A binder for this site has to satisfy mixed chemistry: aromatic rings that favor burial lie among charged side chains and exposed backbone groups, which need new partners once water is pushed aside. The target is a SET domain-containing protein from a Tectomicrobia bacterium, and the binder is a 66-residue minibinder that meets it mainly through an N-terminal loop and its third helix.

Target sequence: MVSPYPNSLWPVRSRRNAWEDGMKVRVRIHPSPIAGQGLFAAQDIRKGTRIIEYTGEKISKAESTRRLAEGNAYIFEFNNRYDIDGEGLENTARYINHSCAPNCEVEKTTKSIWILALRHIKAGEELTYNYGYDAKKYRCHCGAPQCCGYILDEEYW

Starting binder: QRARPRRRQSLLGFLDDEQRAAWERMVASGGSDEDLLDFLERVADDLDPEDRRDFRALIAARFGRR

Co-folded model of the target and the binder:
Amino acid sequence: MVSPYPNSLWPVRSRRNAWEDGMKVRVRIHPSPIAGQGLFAAQDIRKGTRIIEYTGEKISKAESTRRLAEGNAYIFEFNNRYDIDGEGLENTARYINHSCAPNCEVEKTTKSIWILALRHIKAGEELTYNYGYDAKKYRCHCGAPQCCGYILDEEYW
Amino acid sequence: QRARPRRRQSLLGFLDDEQRAAWERMVASGGSDEDLLDFLERVADDLDPEDRRDFRALIAARFGRR
């Protein structure tokens, strides 16, 4: 078994949700060679596909700073007024690990944060994006040849 | 073109693996706020100026300093 949860809770979508002419991309959470748990493609994904939204509570900059100071590692910078706190377990995108040579990128709209496929992704591949950190603190185990050894935006390598 | 959105680093995100292990040991042993602050100040001294500014803002938010 690759999932600690019943398969019936996993990416079965009702036809009502598909009426918007979109089907959710199937993904699966399981242990990752990169770090802890990871999010994996459960189907082939075409380049440019919006795979999953990074969701969470909209919080003020002051509240964001307070939560970061208390150790919350799941906050996304959103706009000048607020950030998105993705620590909640309903945010499945929280399981996506960092890579220095990622297969996904982050797209911010005026209301949402989406994870997009940078290229064709085969079923079974781990989804990754560059977290965009600007300090060499977390060791990176993504395995990419060009990896600088840290979870770091490439502009700081 | 597009602004590159990014994950924000938490207070502990500025610590490397060795520093984080030391921090966890200090907290588990009941380390005082003073001891914890002294530890974080040493971490801050080794950071680049921009990171140091961000890190110290988080220290202030956690311990009420400044």

None of these binders has been made or tested; structures and outcomes alike are computed. Each variant is built on, and compared with, the best design so far, called the reference.

## Variant 1: A61T

Binder A61, in the third helix, only grazes target T65 and A69. In the A61T variant, the predicted association is about as strong as in the reference, which stays. The variant has no reliable pose, so contacts cannot explain the tie.

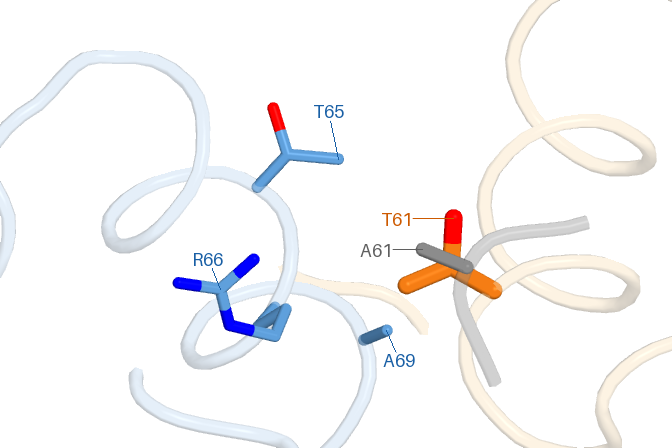
A61T beside target T65, R66 and A69, with the old side chain gray, the new one orange and target residues blue. Here and below, any dashes link polar atoms that lie close in one sampled model; only those that persist from model to model count as bonds in the text.

## Variant 2: L11S

Binder L11, in the loop, makes a backbone hydrogen bond with target L68 and rests against A69. L11S is predicted to leave the binder less able to bind, and is dropped. No dependable pose emerges, but small, polar serine probably cannot replace leucine's nonpolar contact.

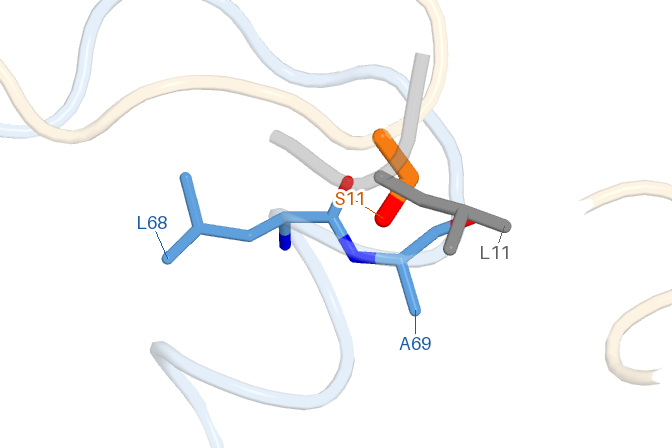
L11S with target L68 and A69.

## Variant 3: R6F

Binder R6, in the loop, forms salt bridges with target E77 and D134, lies against G132 and pairs backbones with E77. With R6F, predicted binding improves, and this becomes the reference.

The pose shifts. F6 settles against target F76, V106 and K108, keeping the E77 backbone bond and adding another with Y131, while binder P5 leaves V106 and K108 for target Y133. Nonpolar contact and the rearranged backbone plausibly outweigh the lost salt bridges.

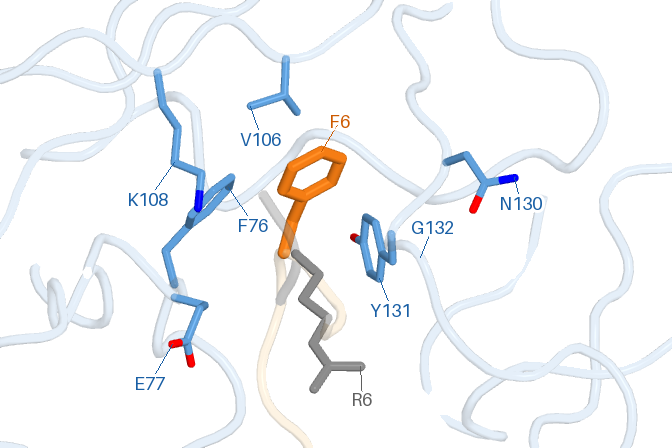
R6F with target F76, E77, V106, K108 and Y131.

## Variant 4: R8Y

Binder R8, in the loop, lies along target L68, I75 and E77, near the like charge of K61. It hydrogen-bonds to S64, pairs backbones with I75 and forms a salt bridge with D83. Under R8Y, predicted binding suffers badly, so arginine stays. The pose is uncertain, but tyrosine presumably cannot imitate a flexible stalk that delivers positive charge to target D83.

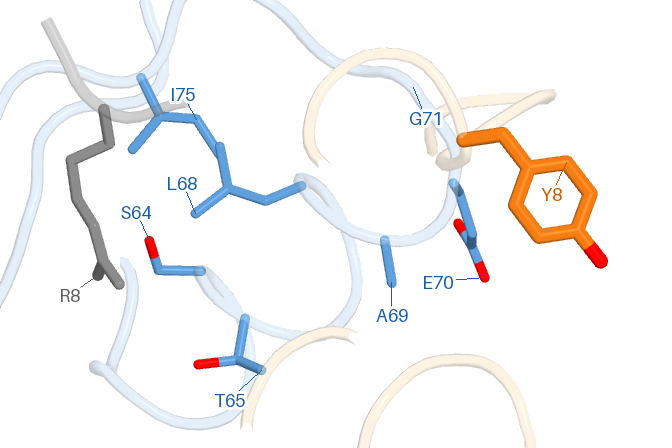
R8Y, laid onto the earlier design's pose, with target S64, L68 and I75.

## Variant 5: R8Y and Q9P

R8Y again replaces the binder's partner for target D83, while Q9P replaces a loop glutamine that touches target Y133 and hydrogen-bonds to Y138. The calculation suggests much poorer binding, and neither mutation is kept. There is no trustworthy pose, and since R8Y alone is already very costly, we learn little about Q9P.

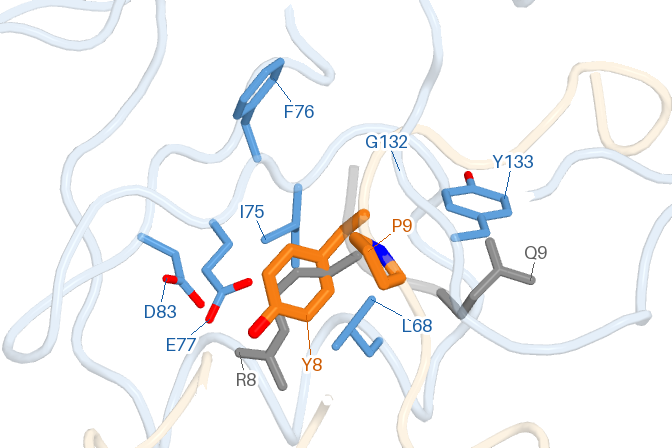
R8Y and Q9P with target I75, E77, D83 and Y133.

## Variant 6: R20E, A61L and R62K

Binder R20, in the first helix, has no steady target contact. Binder A61 brushes target T65 and A69, and R62 touches A69 and hydrogen-bonds to its backbone. Predicted binding deteriorates sharply after these mutations, and all are discarded. Leucine may crowd the target helix, or lysine may miss the hydrogen bond, but without a credible pose or separate variants the cause remains open.

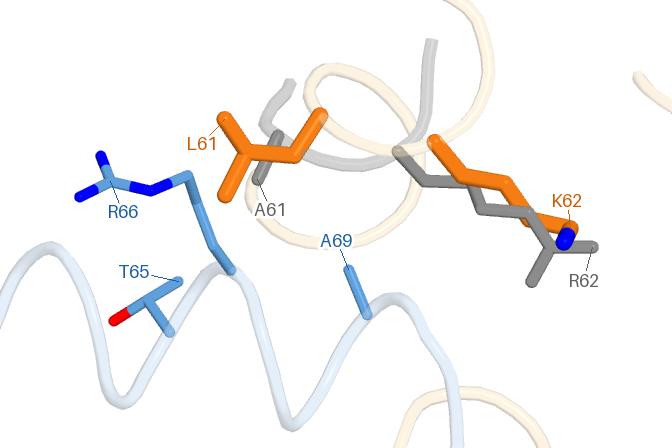
A61L and R62K with target T65, R66 and A69.

## Variant 7: R8H

Histidine now replaces binder R8, which reaches target S64 and D83. In the R8H variant, the modelled association is far weaker, and the reference stands. No firm pose is found. Histidine is shorter than arginine and mostly uncharged at neutral pH, so it probably lacks both the reach and the charge required.

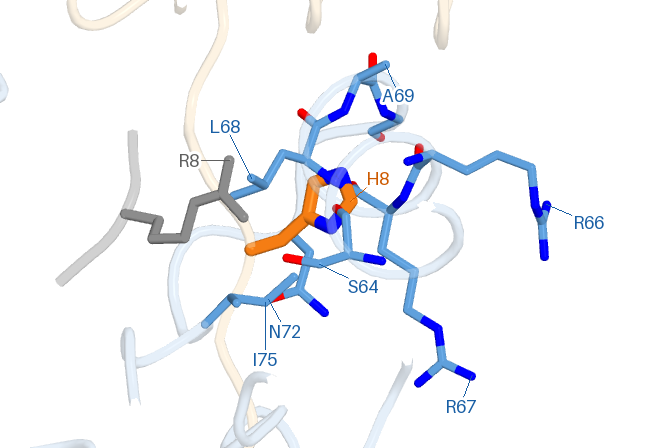
R8H, laid onto the earlier design's pose, with target S64, L68 and I75.

## Variant 8: D51L, L58H and A61Q

All these sit in the binder's third helix. D51 forms a salt bridge with target K137 but lies near the like-charged D134; L58 covers target L68 and A69; A61 skims T65 and A69. The variant is expected to be much less able to bind, and is set aside. Its pose is unresolved. Polar histidine may suit the L68 patch poorly, though no mutation can be singled out.

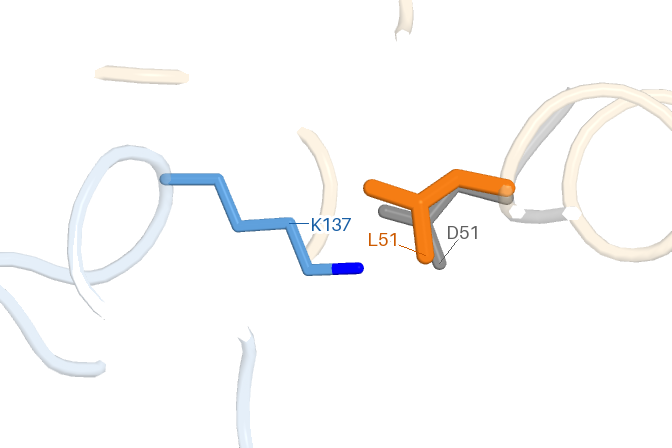
D51L, laid onto the earlier design's pose, with target K137.

## Variant 9: S10P and D51A

Binder S10, in the loop, touches target L68 and G71, and binder D51 sits between attraction to target K137 and repulsion from D134. Here predicted binding improves, and both mutations enter the reference.

P10 rests on target G71 and A73, A51 just reaches A135, and binder R7 gains a backbone bond with target Y131. Proline may hold the loop in a useful shape. Alanine gives up the salt bridge but removes a repulsive charge, although binder D54 now approaches target D134. Either mutation could supply the gain.

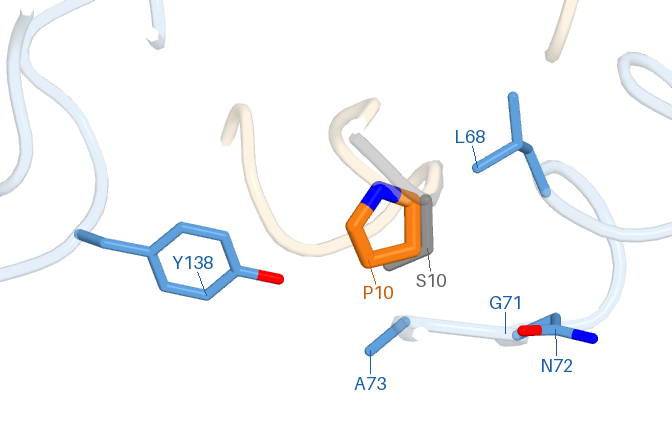
S10P with target L68, G71 and A73.

## Variant 10: R7P

Binder R7 nestles among target Y54, Y74, F76, Y129, Y131 and Y133, hydrogen-bonding to Y129, Y131 and the A73 backbone. With R7P, predicted binding suffers heavily, and the reference is unchanged. No convincing pose results. Proline lacks arginine's hydrogen-bond donors and restricts the backbone, which this version of the loop apparently cannot accommodate.

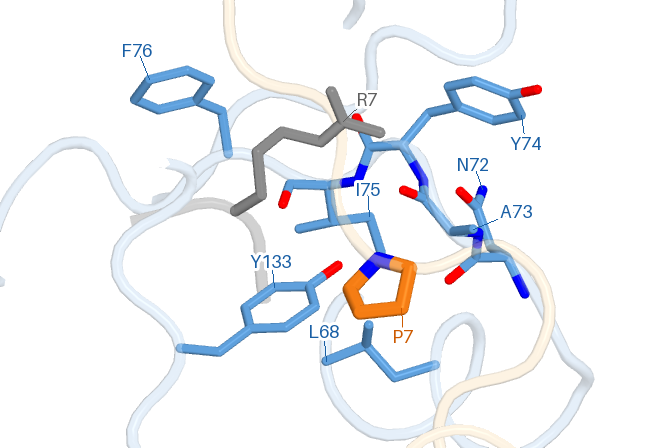
R7P, laid onto the earlier design's pose, with target A73, Y74, F76 and Y133.

## Variant 11: F6G, R7P and L12Q

In the reference loop, binder F6 now contributes only backbone bonds with target E77 and Y131, R7 occupies the aromatic cluster, and L12 scarcely reaches target Y138. Modelling suggests far better binding, and all three mutations are carried forward.

P7 lies against target F76, Y129 and Y131, with G6 making only faint contact nearby. Q12 hydrogen-bonds to the backbone of target G71. Elsewhere, binder Q9 bonds to the target's D134 backbone, and binder P10 and R20 meet target Y133 and Y138, respectively.

Since R7P alone is so damaging, its effect depends on one or both companions. Flexible glycine may let proline seat its ring against the aromatics, or glutamine may secure the loop farther along.

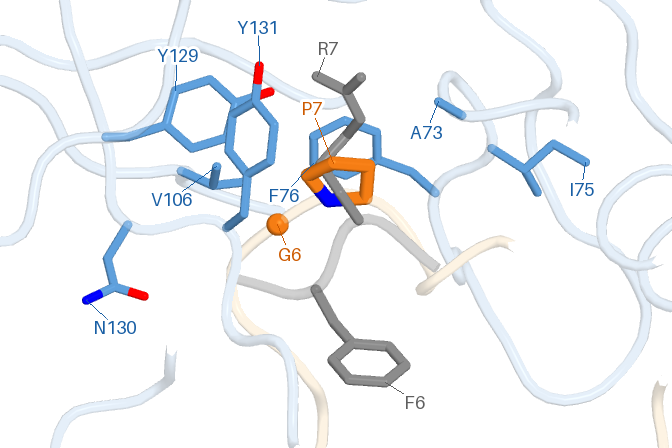
R7P and F6G with target F76, V106, Y129 and Y131.

## Variant 12: R2E and P7K

Binder R2, near the N terminus, forms salt bridges with target D153 and E155, while binder P7 contacts target F76, Y129 and Y131. Predicted binding declines after these mutations, so neither is retained.

E2 has no steady partner. K7 keeps the aromatic contacts and adds hydrogen bonds to the backbones of target A73 and Y131. Negative charge near an acidic patch, or the loss of proline's rigidity, may outweigh those bonds.

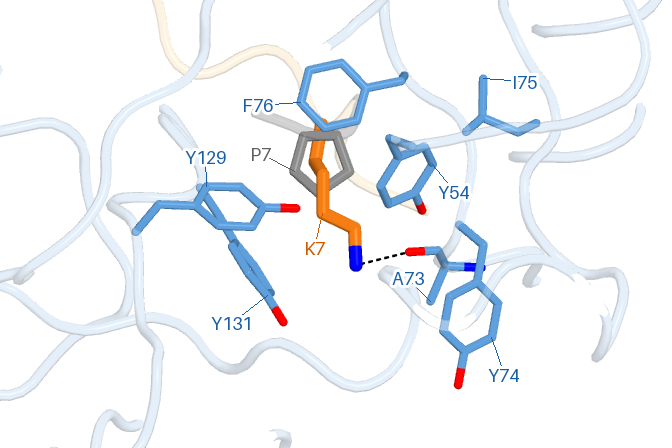
P7K with target A73, F76, Y129 and Y131.

## Variant 13: Q9P

Binder Q9 touches target Y133 and hydrogen-bonds to the D134 backbone. In the Q9P variant, the computed association is far weaker, so glutamine stays.

P9 contacts target Y133 and Y138 but loses the hydrogen bond. Binder P10, D46 and E50 also lose their interactions with target Y133, K137 and Y156, respectively. These losses may not be the whole explanation: a proline directly before P10 could overconstrain the loop.

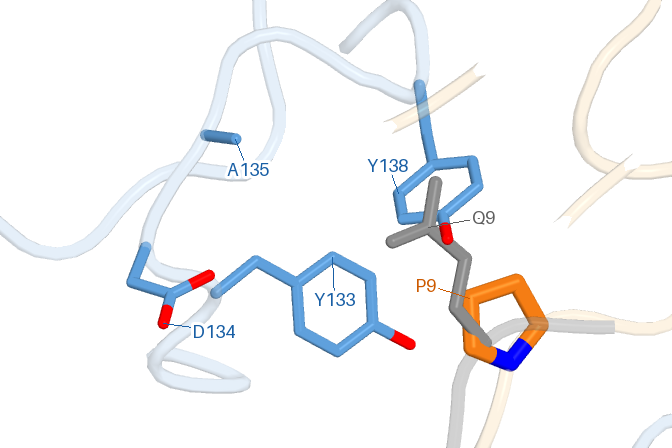
Q9P with target Y133, D134 and Y138.

## Variant 14: P7I, Q12Y and R20V

Binder P7 sits against the target's aromatic cluster, Q12 bonds to target G71, and R20 leans on target Y138. This variant is predicted to be far less able to bind, and is dropped. No pose can be trusted. Isoleucine lacks proline's constraint, tyrosine changes the hydrogen-bond geometry and valine has little reach, so any could contribute.

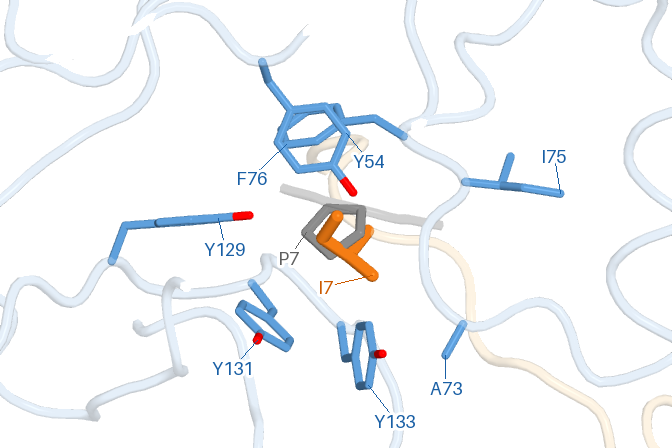
P7I with target F76, Y129 and Y131.

## Variant 15: R8Y

In the remodelled loop, binder R8 still engages target S64, I75 and D83. With R8Y, predicted binding worsens greatly, and the reference remains. Again there is no reliable pose, suggesting that the need for arginine survives the changes around it.

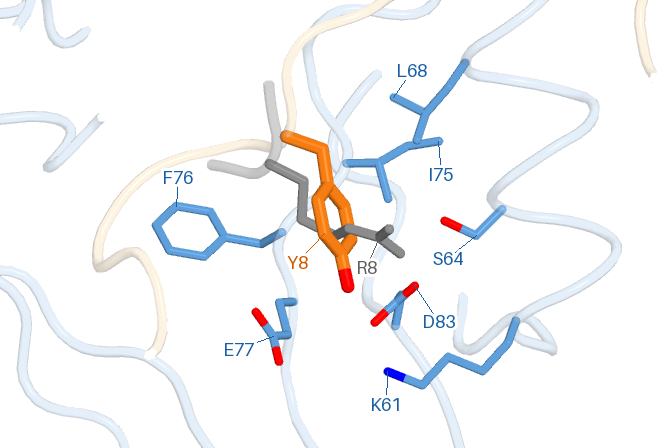
R8Y with target S64, L68, I75 and D83.

## Variant 16: R2K, P5L and Q9R

Binder R2 pairs with target D153 and E155, P5 touches target G132, and Q9 contacts target Y133 and the D134 backbone. Predicted binding is essentially unaffected, and the reference is kept.

K2 finds no steady partner, L5 lies against target V106 and K108, and R9 keeps Y133 but loses the hydrogen bond. As with Q9P, binder P10 leaves target Y133 and binder D46 leaves target K137. Either the lost contacts are modest or leucine compensates.

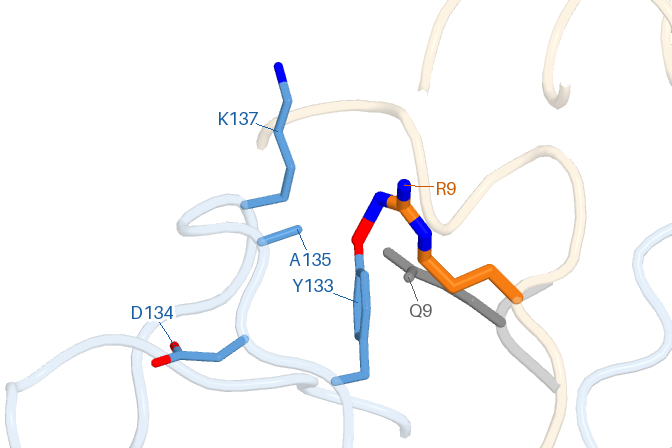
Q9R with target Y133, D134 and K137.

## What the target asks of a binder

The best design is variant 11, which carries R6G, R7P, S10P, L12Q and D51A relative to the start. It is predicted to bind far better than the starting binder, with a confidently modelled interface.

Final binder: QRARPGPRQPLQGFLDDEQRAAWERMVASGGSDEDLLDFLERVADDLDPEARRDFRALIAARFGRR

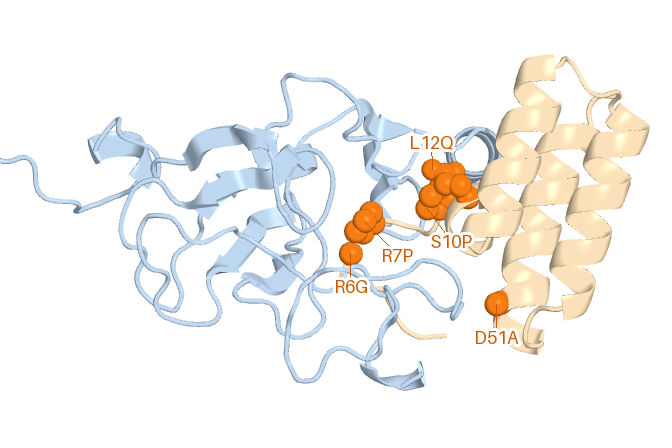
The whole final complex, with the target pale blue, the binder pale orange and side chains that differ from the start as orange spheres.

The predictions favor an interface carried by binder positions 7 to 12. Arginine at 8 is the clearest preference, reaching target S64 and D83 while its backbone pairs with I75. Proline at 7 suits target F76, Y129 and Y131 when accompanied by glycine at 6 and glutamine at 12. Position 9 favors glutamine and tolerates arginine in the combination tried, while 11 prefers leucine to serine against target A69.

Proline at 10 and alanine at 51 are favored as a pair. With less direct evidence, the models support nonpolar leucine at 58 over target L68 and A69, and arginine at 2 and 62 near target acids. They advise against tyrosine or histidine at 8, proline at 9, and proline at 7 without its accompanying changes.